Target: Ribosome-binding factor A from Parcubacteria group (the sequence may be one domain of it): MSNFRDIKIENRVKELSASFIEREASPSSLITVTRVLMSKDSKKAKIMISVLPKEKENAAYGFIKRNLGEMRKYISSSLKINPIPFLDVEIDEGEKNRQKIDELLNNS

Starting binder, a 68-residue minibinder and the first reference: DLEEIIENFNNYLYNTKVVRWLKRQVKEAEKEGKKKEAKKYKKALKEVKEMRREALRRYFYYVKKALQ

Every structure here is computed, and each change in binding is a structure-prediction model's judgement of the variant's interface, not a laboratory measurement.

### Variant 1: A44->L

The first variant carried a single substitution in the binder's helix 2, A44->L. It was predicted to be strongly deleterious, so the starting design remained the reference.

In the reference, A44 made only marginal contact with target L105. The new leucine packed against both L104 and L105 of the target, which looks like a gain in greasy contact. However, the binder's W21, on helix 1, lost its own packing on L105. Leucine is much larger than alanine, so the added bulk may have disturbed the tryptophan's place at this shared spot.

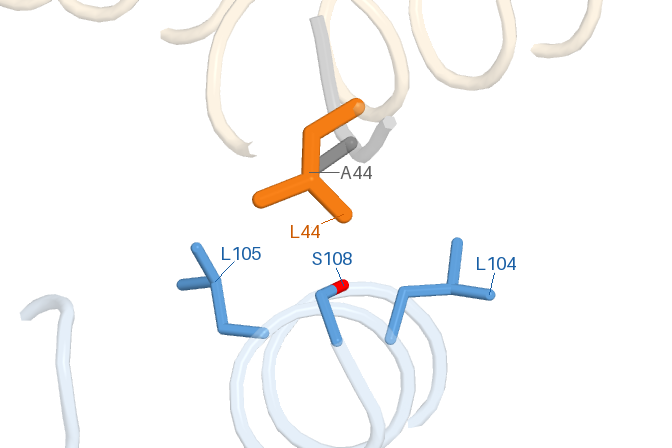
Close-up of A44->L with target residues L104, L105 and S108; the old side chain is gray, the new one orange and the target's residues blue. The close-ups each come from a single predicted structure, whose polar contacts are dashed; the text follows the consensus of the predictions, so the two can differ.

### Variant 2: W21->K

Here the tryptophan on helix 1 was replaced by lysine, W21->K. The model judged this strongly deleterious, and the reference did not change.

W21 was the most connected side chain in the starting interface. It hydrogen-bonded to the backbone of target P27 and packed on S28, S29, L30, L52, P53 and L105. With lysine, the model no longer placed the binder with confidence, so there are no new contacts to interpret. A likely reason is that a charged, non-aromatic chain cannot replace a broad aromatic one on a largely nonpolar surface.

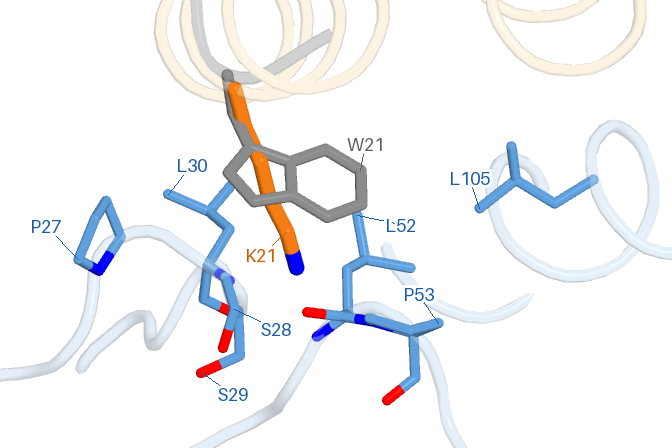
Close-up of W21->K, with the variant laid onto the earlier design's pose, showing target residues P27, S28, S29, L30, L52, P53 and L105.

### Variant 3: Y14->P, V26->I and F60->L

Three substitutions were made together: Y14->P and V26->I on helix 1, and F60->L on helix 2. The combination was predicted to be strongly deleterious and was not carried forward.

Y14 had packed on target T32 and N97; P14 kept only a slight touch on N97. Neither V26 nor F60 had a steady contact with the target before or after the change. Elsewhere, the binder's M51 lost its packing on I101. Proline tends to disrupt helices, which makes Y14->P a natural suspect, but the three changes were never separated.

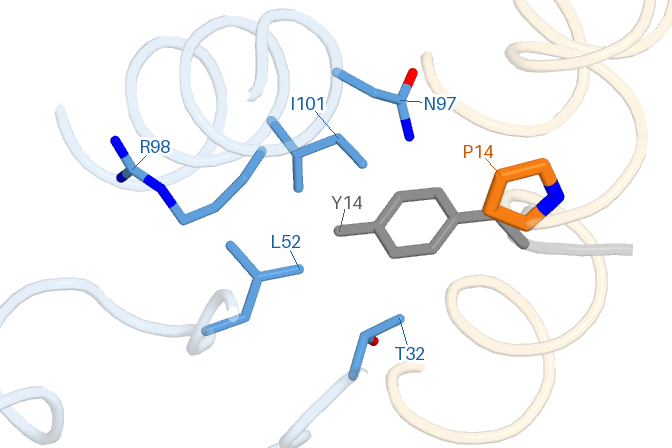
Close-up of Y14->P with target residues T32, L52, N97, R98 and I101.

### Variant 4: A44->T

This variant returned to position 44 with a smaller side chain than leucine, A44->T. It was predicted to be deleterious, though less severely than A44->L, and the starting design stayed in place.

The threonine packed on target L105, where alanine had made only marginal contact. Y14 of the binder also gained packing on L52. On paper, both are improvements, and nothing listed was lost, so the contacts do not explain the poorer prediction.

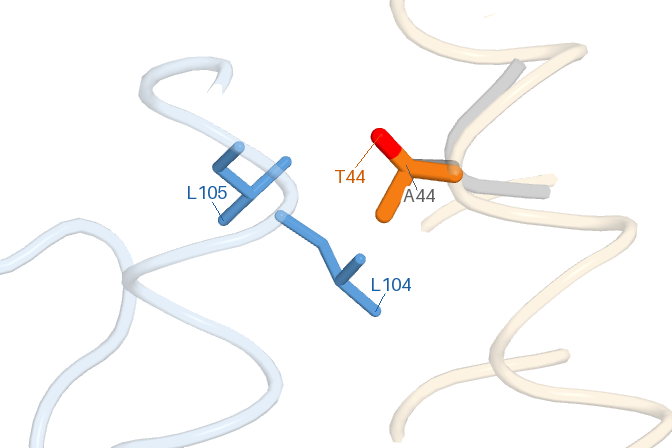
Close-up of A44->T with target residues L104 and L105.

### Variant 5: Q25->E

On helix 1, glutamine gave way to glutamate, Q25->E. The model predicted a deleterious effect, and the reference again held.

Q25's side chain had hydrogen-bonded to the backbone of target P27. E25 lost that bond and was left with only faint contact with P27 and S28. The two side chains are similar in size but differ in charge, so the likely problem is the negative charge introduced at this edge of the interface.

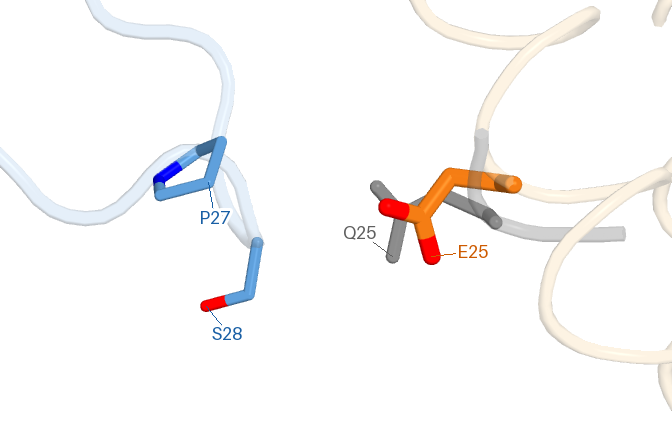
Close-up of Q25->E with target residues P27 and S28.

### Variant 6: R24->Y

Next door on helix 1, arginine was replaced by tyrosine, R24->Y. This substitution was predicted to be beneficial, and the design carrying Y24 became the new reference.

Both the old arginine and the new tyrosine packed on target P27. What changed was the character of the contact: an aromatic ring generally suits a proline surface, which may account for the gain. W21 also shifted its dealings with target S28, exchanging packing for a hydrogen bond to that residue's backbone.

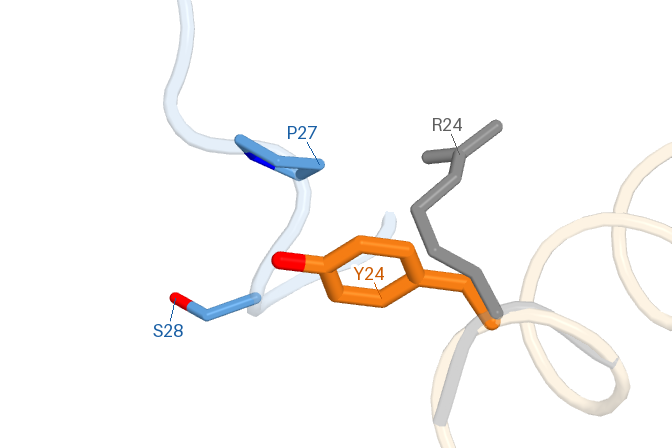
Close-up of R24->Y with target residues P27 and S28.

### Variant 7: R20->A, W21->M and A44->S

Built on the Y24 design, this variant combined R20->A and W21->M on helix 1 with A44->S on helix 2. Together they were predicted to be strongly deleterious, leaving the Y24 design as the reference.

R20 had formed a salt bridge with target E22. W21 had hydrogen-bonded to the backbone of S28 and packed on S29, L30, L52, P53 and L105, while A44 sat at the margin near L105. The model found no trustworthy placement for the triple variant, so none of its contacts can be read. Removing both a charge pair and the large aromatic ring is a plausible cause, but the shares of blame cannot be divided.

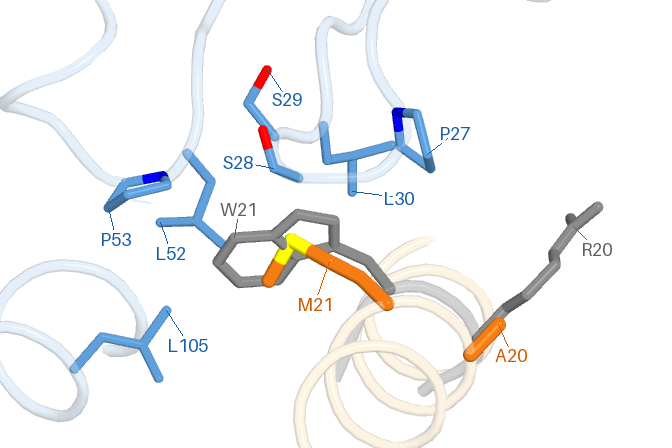
Close-up of W21->M and R20->A with target residues P27, S28, S29, L30, L52, P53 and L105.

### Variant 8: V18->A, Q25->L and A44->Q

Another trio followed, with V18->A and Q25->L on helix 1 and A44->Q on helix 2. The prediction was strongly deleterious, and none of the three was kept.

V18 had packed on target L30, L52 and I101, a nonpolar cluster. Q25 was touching P27 and S28 only lightly in this reference, and A44 was again marginal at L105. Once more the model lost confidence in where the binder sat. Alanine offers less nonpolar surface than valine, which may have contributed, but this variant alone cannot show how much.

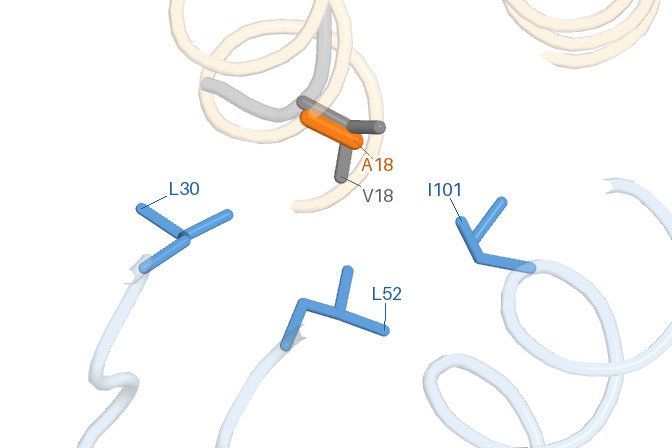
Close-up of V18->A, with the variant laid onto the earlier design's pose, showing target residues L30, L52 and I101.

### Variant 9: Y14->H, K17->L and V19->I

Three helix 1 positions changed at once: Y14->H, K17->L and V19->I. The set was predicted to be beneficial, and all three substitutions passed into the new reference.

Y14 had packed on target T32 and N97. H14 kept those contacts, added packing on R98 and formed a hydrogen bond to N97. Position 17 packed on L30 both before and after, but leucine offers a nonpolar match for that leucine where lysine brought a charge. Position 19 had no steady target contact in either case. Around them, the binder's N15 gained a hydrogen bond to N97, N11 exchanged its hydrogen bond to N97 for packing, and W21 lost its bond to the S28 backbone. Which substitution mattered most is unknown.

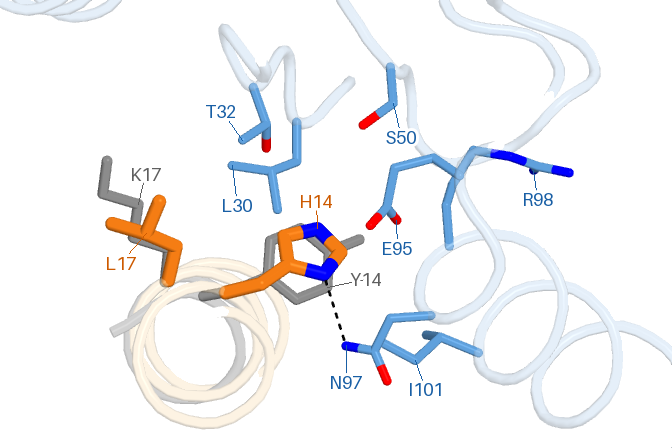
Close-up of Y14->H and K17->L with target residues L30, T32, S50, E95, N97, R98 and I101.

### Variant 10: Q25->M

Position 25 was revisited with an uncharged, nonpolar side chain, Q25->M. The model rated it beneficial, and M25 joined the reference.

In the reference, Q25's side chain hydrogen-bonded to the backbone of target P27. Methionine gave up that bond and packed on S28 instead, while W21 regained its hydrogen bond to the S28 backbone. The helpful feature may be methionine's nonpolar bulk, though the listed contacts amount to an exchange more than a clear gain.

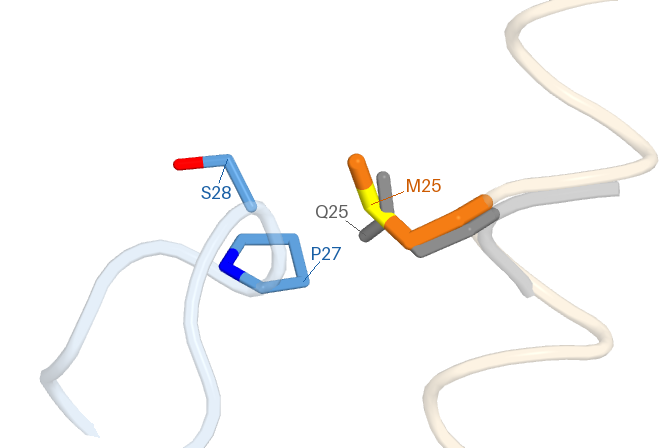
Close-up of Q25->M with target residues P27 and S28.

### Variant 11: N11->F, Y24->K and Y41->A

This variant joined N11->F and Y24->K on helix 1 with Y41->A on helix 2. It was predicted to be strongly deleterious, so the M25 design remained the reference.

F11 still packed on target N97, as N11 had. The other two positions emptied out: K24 lost the packing on P27 and A41 lost the packing on L105. M25 and W21 also lost their contacts with S28, and M51 came away from I101. The loss of two aromatic side chains is a reasonable explanation, but the variant does not isolate either one, or clear F11.

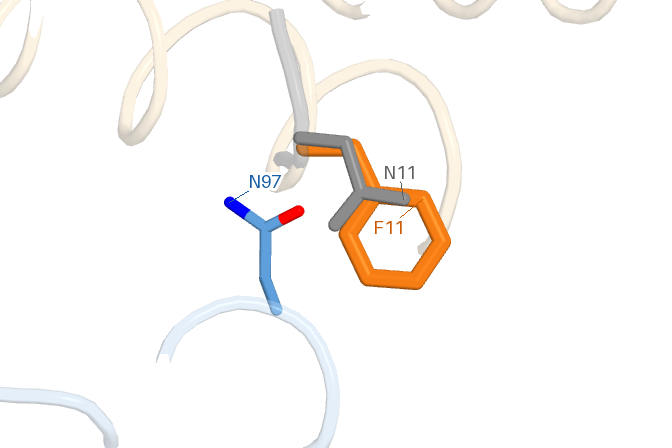
Close-up of N11->F with target residue N97.

### Variant 12: N11->T

Position 11 was then changed alone, N11->T. The substitution was predicted to be neutral, and the reference kept its asparagine.

N11 had packed on target N97, whereas T11 barely reached it. M51 also lost its packing on I101. That these losses carried no predicted cost suggests that N11's contact contributed little, perhaps because H14 and N15 also engaged N97.

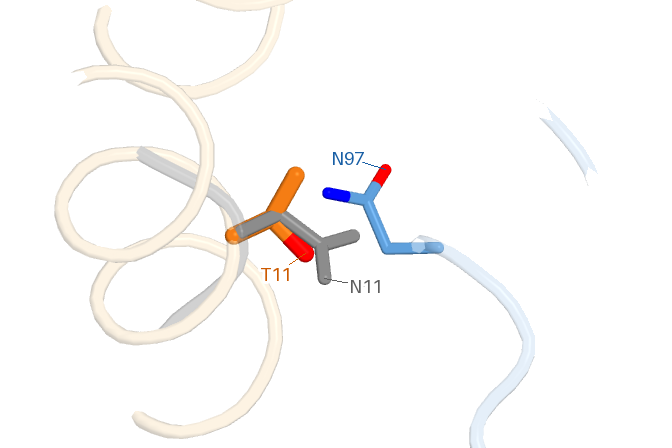
Close-up of N11->T with target residue N97.

### Variant 13: V18->L

One nonpolar residue replaced another on helix 1, V18->L. Despite the modest chemical change, it was predicted to be strongly deleterious, and V18 stayed.

V18 had packed on target L30, L52 and I101; L18 kept L30 and I101 but lost L52. The disturbance spread along the helix, with N11 and H14 losing their packing on N97 and H14 also losing R98. K40 gained packing on L105, which evidently did not compensate. Leucine is slightly larger than valine, so the extra size may not fit this part of the interface.

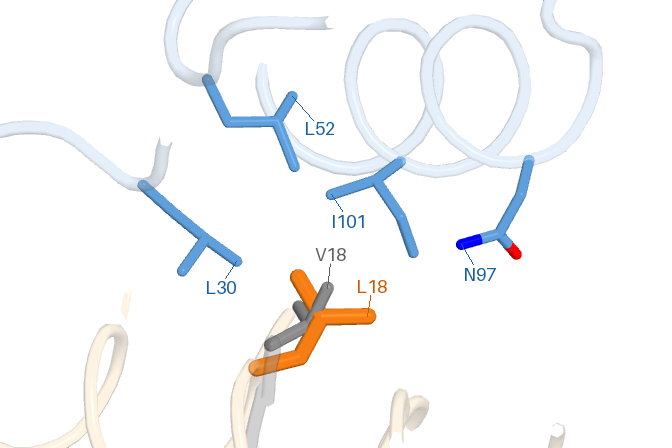
Close-up of V18->L with target residues L30, L52, N97 and I101.

### Variant 14: V18->A, E47->D and V48->I

V18->A on helix 1 was combined with E47->D and V48->I on helix 2. The outcome was predicted to be strongly deleterious, and the reference was unchanged.

A18 made only weak contact with target L30 and I101, and none was listed with L52. D47 kept E47's packing on L104, while I48 kept V48's packing on I101 and added L104. H14 lost its hydrogen bond to N97 and its packing on R98; N11 swapped packing on N97 for a hydrogen bond. The clearest loss was at position 18, where alanine is smaller, but the other two substitutions cannot be ruled out as contributors.

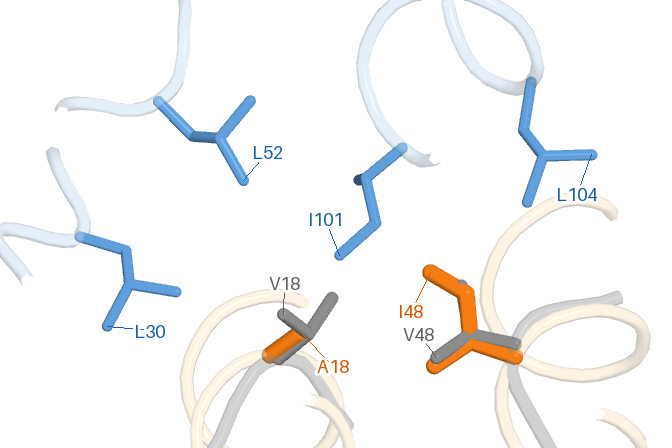
Close-up of V18->A and V48->I with target residues L30, L52, I101 and L104.

### Variant 15: V18->A, Y24->K and K40->V

This combination paired V18->A and Y24->K on helix 1 with K40->V on helix 2. It too was predicted to be strongly deleterious and was set aside.

A18 again had only a weak hold on target L30 and I101. K24 lost Y24's packing on P27, and W21 lost its hydrogen bond to the S28 backbone. V40 kept K40's packing on S108 and added L105. The shrunken nonpolar contact at 18 and the missing aromatic ring at 24 are both plausible causes, with no way to apportion them.

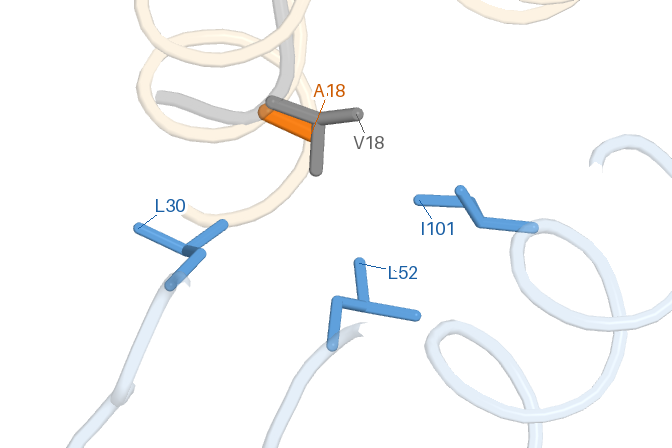
Close-up of V18->A with target residues L30, L52 and I101.

### Variant 16: R20->K

On helix 1, one positively charged residue replaced another, R20->K. This was predicted to be neutral, and R20 was retained.

R20 had formed a salt bridge with target E22, while K20 only grazed that residue. Because lysine keeps the positive charge, some general attraction to E22 may remain. The model, in any case, assigned no clear cost to losing the close pairing.

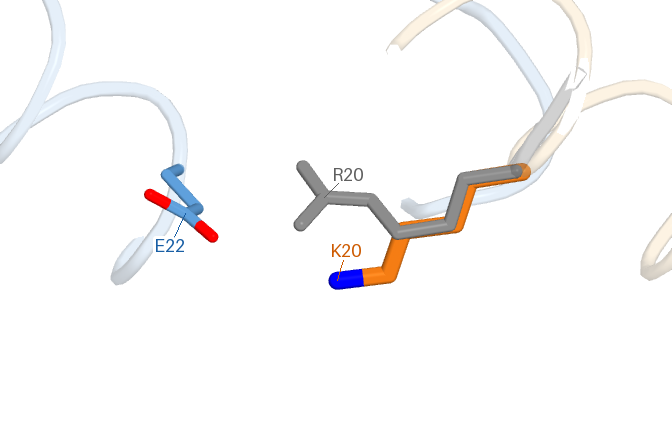
Close-up of R20->K with target residue E22.

### The final design

The best design overall was the M25 design, which carried R24->Y, Y14->H, K17->L, V19->I and Q25->M. It was predicted to be far better than the start.

Final binder: DLEEIIENFNNYLHNTLVIRWLKYMVKEAEKEGKKKEAKKYKKALKEVKEMRREALRRYFYYVKKALQ

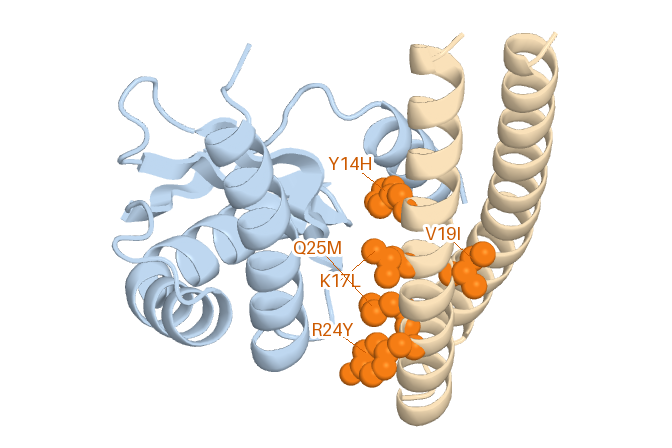
The whole final complex, with the target in pale blue, the binder in pale orange and the side chains that differ from the start as orange spheres.

### What this target wants from a binder

The predictions favor a helix 1 that presents a nonpolar, partly aromatic face to the target. W21 is its center, reaching P27, S28, S29, L30, L52, P53 and L105. Lysine there was strongly deleterious on its own, and methionine appeared in a failed trio, so a large aromatic side chain is the safest choice.

V18 fills the space between L30, L52 and I101, and its size seems to matter. Leucine alone was strongly deleterious, and alanine featured in three failed combinations. Position 17 can be leucine, facing L30, though its benefit was only seen alongside H14 and I19.

Near P27 and S28, tyrosine at 24 was favored over arginine, and both combinations that put lysine there failed. At 25, methionine was favored and glutamate disfavored, so a negative charge is best avoided. Around N97, polar H14 and N15 make hydrogen bonds in the final model, while N11 appears tolerant, since threonine was neutral. R20 pairs with E22, but lysine was predicted to serve about as well.

On helix 2, A44 is best left small and unchanged: leucine and threonine were each deleterious alone, even with added contacts. Y41, V48 and M51 supply further packing on L105, I101 and K100, but no variant tested them in isolation, so their individual importance remains open. The broader lesson is that a new contact is not automatically an improvement; the predictions favor side chains that fit without unsettling W21, V18 and their neighbors.